Side-chain substitutions in a minibinder against an actinomycete transcriptional regulator

The target is a transcriptional regulatory family protein from Actinomycetes, possibly a single domain of it.

Target sequence: MIRDGREVHLTPTEWSMLAVLVRNRGKLVGQKELLHEVWGPAYSSETHYLRVYLAQLRRKLEIDPAHPKHLLTEAGMGYRFQE

Starting binder sequence: MSEYRRRAEEIEARLNELEAEIKSLIKRMRDGSGSYRYTMAEYKEKTNEYFESLDRLHELVVESGDPYIRFMARDYARRMYDLQEELDEVAERQ

Structure prediction before any mutation:
Amino acid sequence: MIRDGREVHLTPTEWSMLAVLVRNRGKLVGQKELLHEVWGPAYSSETHYLRVYLAQLRRKLEIDPAHPKHLLTEAGMGYRFQE
Amino acid sequence: MSEYRRRAEEIEARLNELEAEIKSLIKRMRDGSGSYRYTMAEYKEKTNEYFESLDRLHELVVESGDPYIRFMARDYARRMYDLQEELDEVAERQ
Repeated sequence: MIRDGREVHLTPTEWSMLAVLVRNRGKLVGQKELLHEVWGPAYSSETHYLRVYLAQLRRKLEIDPAHPKHLLTEAGMGYRFQE
Repeated sequence: MSEYRRRAEEIEARLNELEAEIKSLIKRMRDGSGSYRYTMAEYKEKTNEYFESLDRLHELVVESGDPYIRFMARDYARRMYDLQEELDEVAERQ
């Protein structure tokens, strides 16, 4: 989410992850599904990539990254974009 | 041939430089040195470069299928997560 009209630069992988979540807005995207969609089928157990990139996206897009309103974690299950 | 590994190691060298710079920026924010606003802007710029370098490393993993390069990419993603946690601790103290 771009706030205050500021231009926000996202890397290709950051865009890919965001696009998957936004495409499925309001719905849970599982960890394995998100890894496969963003990094491909060879990536099945690298769940720390999800945490790293989500933290980066939150810092770039959320008003308060520590208390995200849009880029949500569903503990133990996956991630969800909330409008 | 290990051309992929040579290229991955060049990216690793850049990641090491960026990691050192990012650590220094977090320390400046922790210690209150200089402008927090400008230091945070530098942090965001350097982390952008770090993630761009991780993207290039990911490209090499896909092209090569090389488990050494895959482990390298995992390691540097974990290192960045640790730096993100360090910054979160600084922000919580504010």

All structures and outcomes here are computed predictions, and none has been tested by experiment.

The first variant makes two substitutions in the binder's second helix, H58L and V62K. H58 lies against target W39 and Y43 and hydrogen-bonds to Y43, while V62 has no lasting contact. The pair is predicted to improve binding greatly and becomes the working design. L58 gives up the hydrogen bond and rests against target Y43 and Y49, K62 grazes W39, and binder L54 and K44 now reach target Y53 and R59, respectively. A nonpolar leucine plausibly suits these aromatic rings better than histidine, although neither substitution is tried alone.

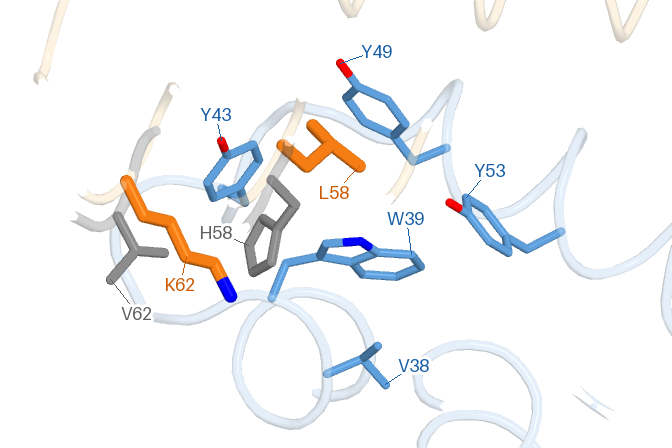
H58L and V62K near target W39, Y43, Y49 and Y53, with old side chains in gray, new ones in orange and target residues in blue. Dashes in these pictures mark polar contacts in a single prediction; the text counts only contacts that most of the models share.

F51M replaces a second-helix ring that sits against target V52, Y53 and Q56. The variant scores below the working design. Methionine reaches the same residues, but binder L54 loses touch with target Y53, and the salt bridge from binder R70 to target E46 disappears. A flexible chain may brace this patch less well than a flat, rigid ring.

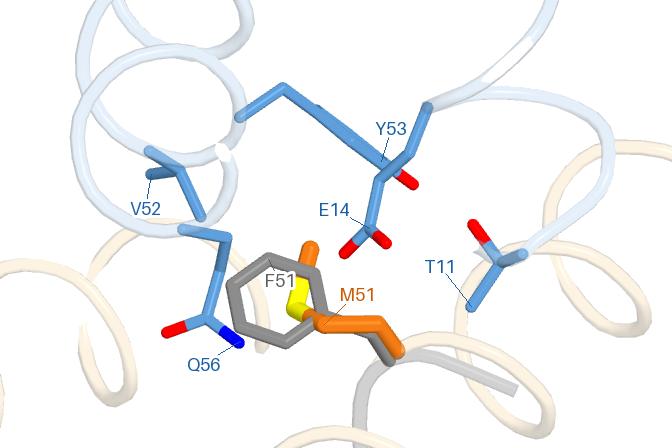
F51M beside target V52, Y53 and Q56.

R37I changes a second-helix arginine that has no persistent contact with the target in the working design. It is expected to hurt binding severely, and the binder can no longer be placed on the target with confidence. Interface contacts do not explain this loss.

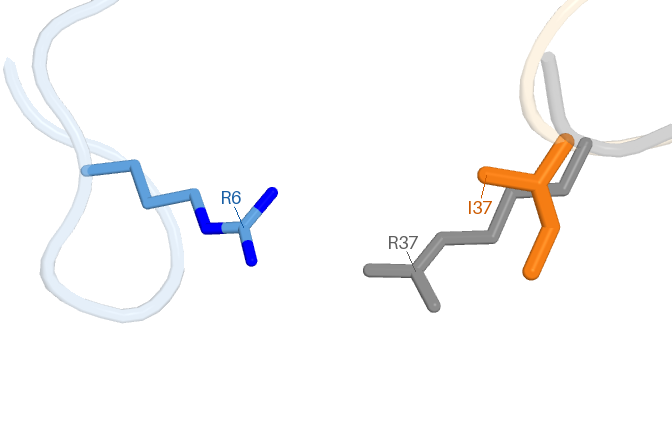
R37I near target R6, with the variant laid onto the working design's pose.

The next variant combines M40H in the second helix with Q84M in the third. M40 only brushes target R59, whereas Q84 touches V52 and A55 and hydrogen-bonds to the V52 backbone. In silico, the combination underperforms badly. H40 makes no steady contact, and M84 lies against target A55 and Q56. The links from binder T47 to target Q56 and from binder R74 to target E46 also break. Methionine cannot replace glutamine's hydrogen bond, a plausible cost, but the two substitutions cannot be judged separately.

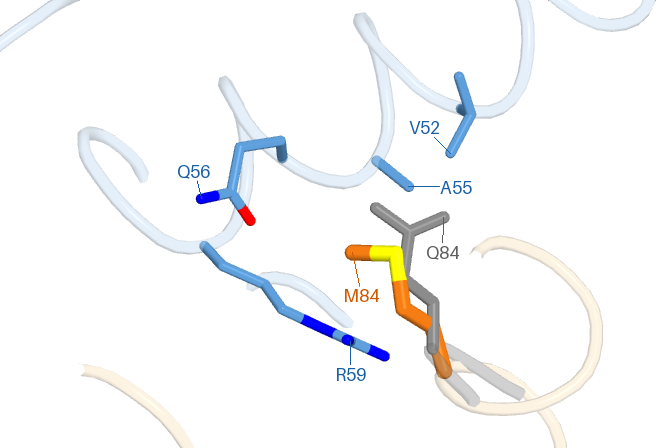
Q84M among target V52, A55, Q56 and R59.

R74Q alters a third-helix arginine that forms a salt bridge with target E46, leans on H48 and makes a backbone hydrogen bond with Y49. The substitution is predicted to impair binding. Q74 keeps the backbone bond and touches Y49, but a neutral amide cannot form the salt bridge, which probably accounts for the decline.

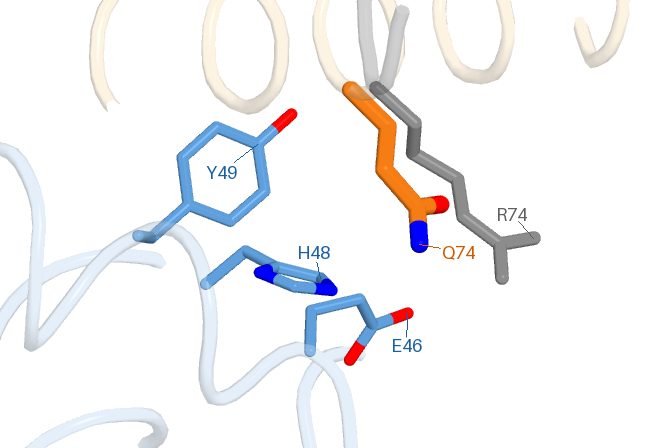
R74Q beside target E46, H48 and Y49.

R74H puts histidine in place of the same arginine, the partner of target E46, H48 and Y49. This variant scores far below the working design. H74 retains the H48 contact and the backbone bond, yet being short and mostly uncharged, it too lacks the salt bridge. Both replacements thus point to a need for a long, positive side chain. The additional loss of the bond from binder T47 to target Q56 may contribute to the steeper drop.

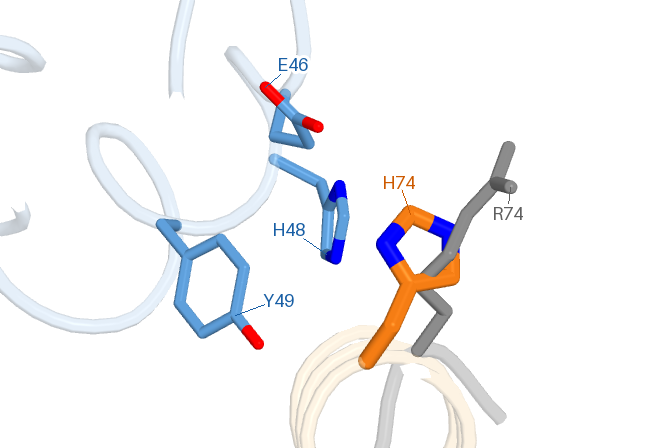
R74H with target E46, H48 and Y49.

N48Y in the second helix is next paired with L87V in the third. N48 hydrogen-bonds to target K60, and L87 rests on target R59. Together the substitutions are expected to hurt binding considerably. Y48 lies against target H9 and T11 instead of bonding to K60, and the shorter V87 hardly reaches R59. Binder K44 also leaves R59, and T47 loses its bond to Q56. The hold on this stretch of target helix appears to loosen, and either substitution could be responsible.

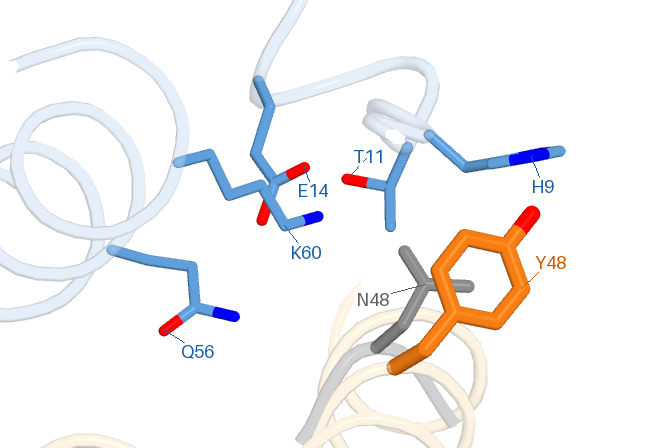
N48Y near target H9, T11, Q56 and K60.

L87F enlarges the binder leucine that rests on target R59. The variant underperforms the working design in silico. F87 still touches R59, but binder K44 no longer does, and target Q56 hydrogen-bonds to binder N48 instead of T47. Although a ring can stack well on arginine, here its bulk may disturb the neighboring contacts.

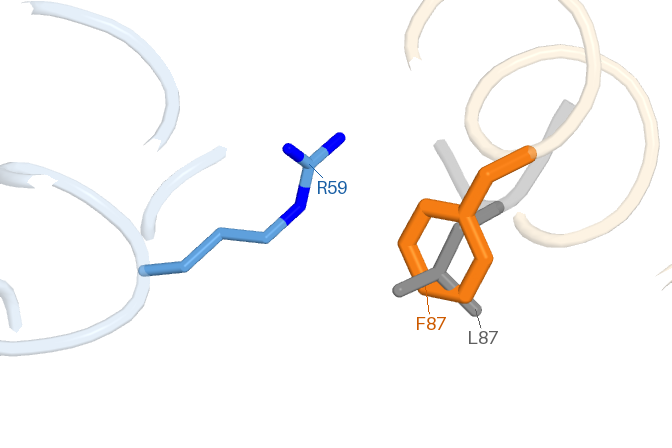
L87F against target R59.

F51R introduces a charge where the binder's phenylalanine meets target V52, Y53 and Q56. Predicted binding is severely impaired, and no reliable bound arrangement emerges. Burying arginine against valine and tyrosine is probably costly, and as with methionine, the ring's shape is lost.

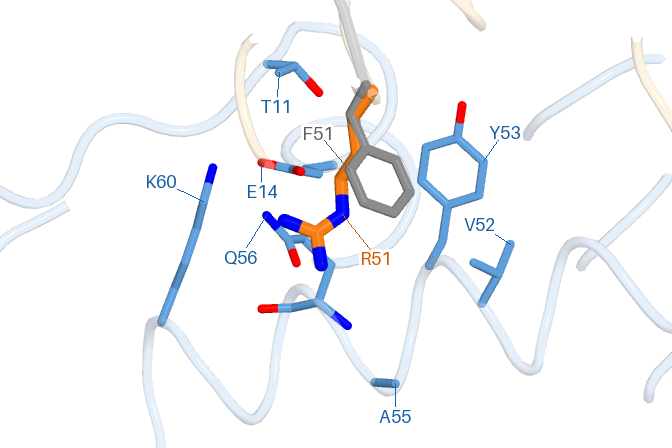
F51R near target V52, Y53 and Q56, with the variant superimposed on the working design's pose.

F51R is then combined with L54M, one helical turn away. The original F51 covers target V52, Y53 and Q56, and L54 also touches Y53. This variant falls far below the working design in silico, again with its position on the target uncertain. Since F51R alone does the same, the result shows only that L54M does not rescue it.

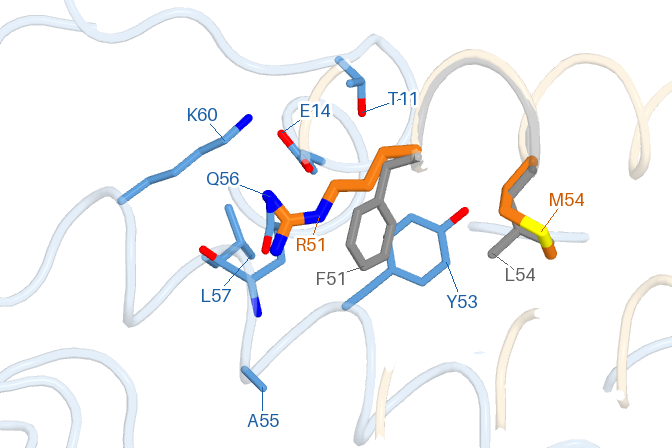
F51R and L54M near target Y53 and Q56, overlaid on the working design's pose.

T47S removes a methyl group from the second-helix threonine that hydrogen-bonds to target Q56. It is predicted to improve binding and is carried into the working design. S47 keeps the bond, and no other contact changes, so the contacts leave the gain unexplained. Perhaps the unbranched side chain positions its hydroxyl more easily.

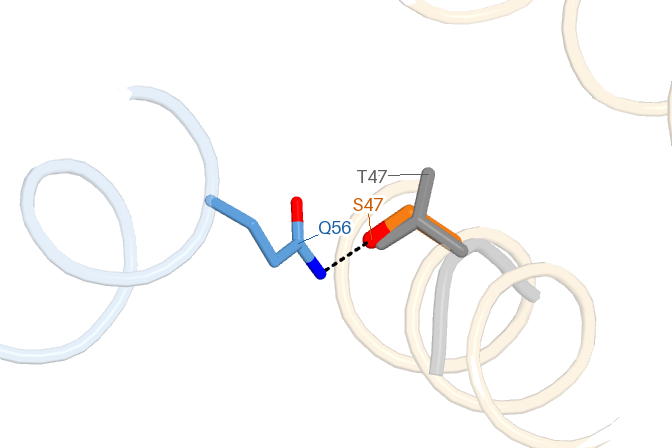
T47S beside target Q56.

L54F places an aromatic ring at the binder position where leucine touches target Y53. The variant underperforms by a wide margin in silico. F54 reaches both Y49 and Y53, but binder L58 loses target Y43 while gaining W39, and binder K44 and R74 slip off target R59 and H48, respectively. The larger ring seems to crowd the aromatic patch, gaining a local contact at the expense of the overall fit.

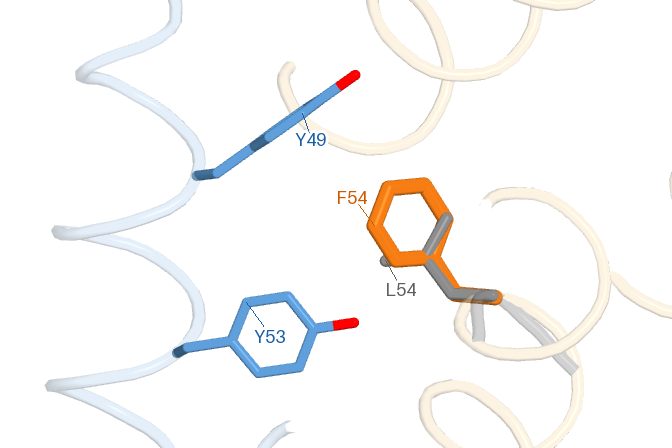
L54F against target Y49 and Y53.

Another variant joins K44E to L54F, both in the second helix. K44 lies along target R59, and L54 against Y53. The pair is expected to hurt binding greatly. E44 only skims R59 despite their opposite charges, while F54 again spans Y49 and Y53 and binder L58 again loses Y43. L54F already causes a large drop by itself, so the charge reversal offers no rescue and its own effect remains unknown.

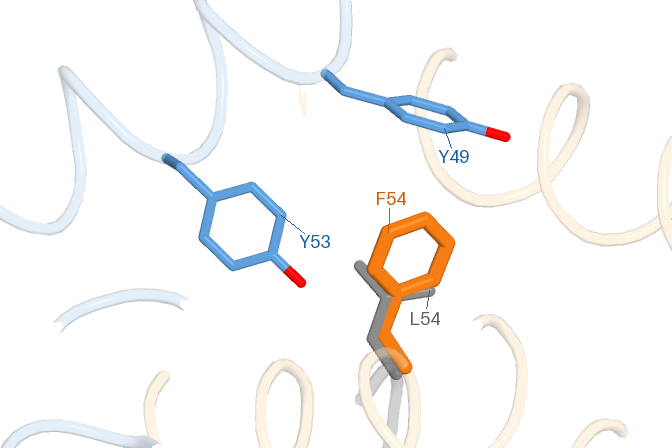
L54F, from the variant that also carries K44E, with target Y49 and Y53.

V61G removes a second-helix side chain that makes only glancing contact with target Y43. The variant scores above the working design and replaces it. G61 has no stable contact of its own, but binder L58 now also reaches target W39 and Y53, and binder K62 hydrogen-bonds to the W39 backbone. Glycine usually destabilizes a helix, yet here the freed space may let its neighbors settle closer to the target.

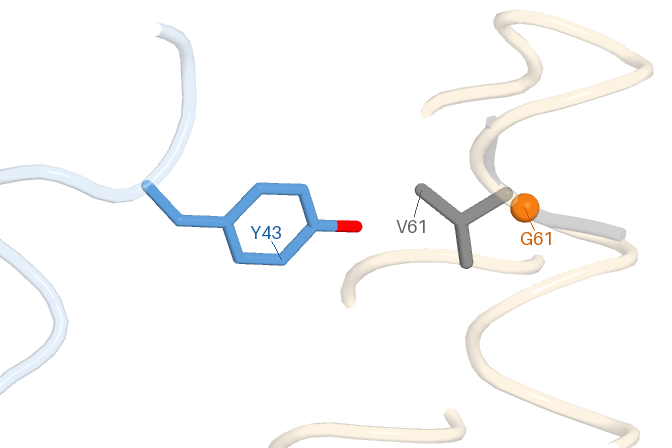
V61G near target Y43.

N48Y is now made alone, replacing the binder asparagine that hydrogen-bonds to target K60. It is predicted to impair binding. Y48 lies against K60 without the hydrogen bond, while binder K44 loses target R59 and binder L58 loses Y43. Both variants containing Y48 lack the K60 bond, which suggests that a compact polar group serves better here than a large ring.

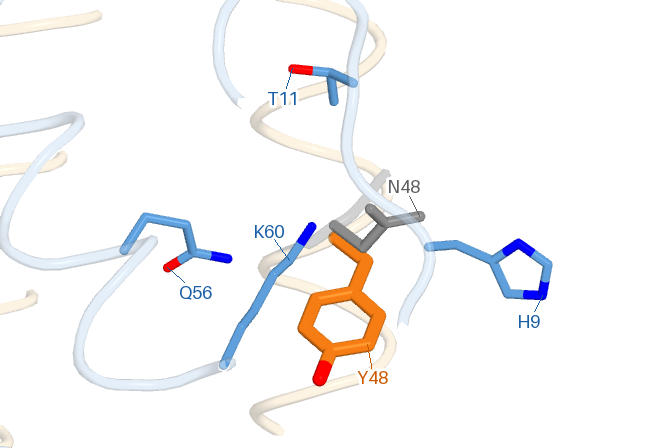
N48Y among target H9, T11, Q56 and K60.

K44W replaces the binder lysine that lies along target R59 and close to the similarly charged R3. This variant scores far below the working design. W44 still touches R59 and removes the potential repulsion, but at the other end of the interface, binder K62 loses its contacts with the target W39 backbone and Y43, and binder R70 loses its bond to the A42 backbone. The bulky ring may shift the whole binder.

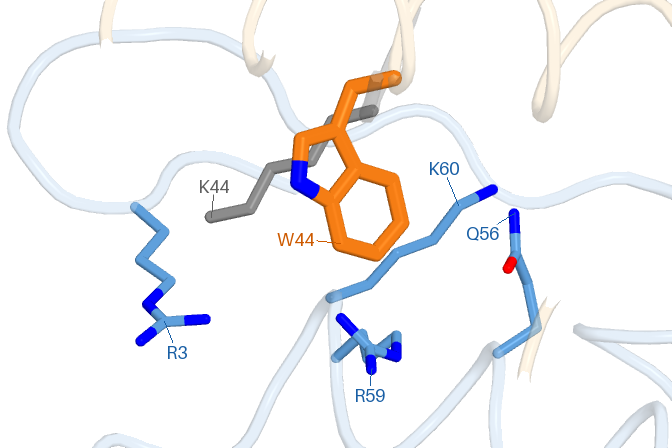
K44W near target R3, Q56, R59 and K60.

The best design overall carries T47S, H58L, V61G and V62K. It scores far above the starting design, and its interface is predicted with confidence.

Final binder sequence: MSEYRRRAEEIEARLNELEAEIKSLIKRMRDGSGSYRYTMAEYKEKSNEYFESLDRLLELGKESGDPYIRFMARDYARRMYDLQEELDEVAERQ

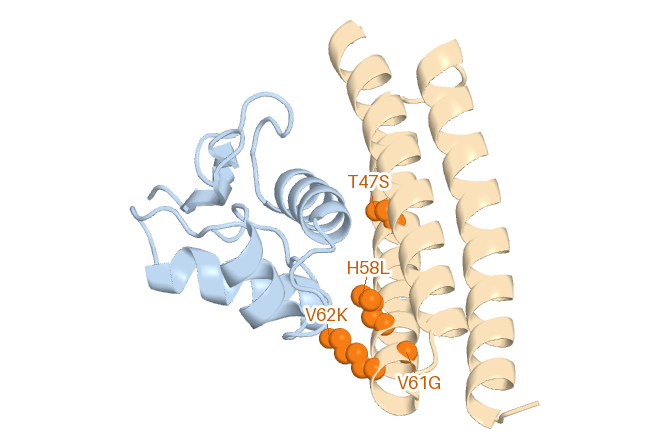
The final complex, with the target in pale blue, the binder in pale orange and side chains that differ from the start as orange spheres.

The predictions favor a binder that covers the target's W39, Y43, Y49, V52 and Y53 with nonpolar side chains of the proper size. Binder position 51 does best with phenylalanine, and position 54 with leucine rather than a ring. Leucine at 58 and lysine at 62, favored as a pair, meet the target's aromatic residues, and glycine at 61 appears to leave them room. Binder A77, M80 and Y81 extend this cover in the model but are never varied.

Around that core, the predictions favor specific polar partners: arginine at binder position 74 for target E46, serine at 47 for Q56 and asparagine at 48 for K60. Along target R59, lysine at 44 and leucine at 87 are preferred to aromatic replacements. The final model also links binder D55 to target T11, T13 and Y53, R70 to E46, Q84 to the V52 backbone and D88 to R59, though their individual worth is untested. The changes to avoid, on these predictions, are a charge at binder position 51, loss of the positive charge at 74, isoleucine at 37 and bulky rings at 44, 48, 54 or 87, which touch the target but cost contacts elsewhere.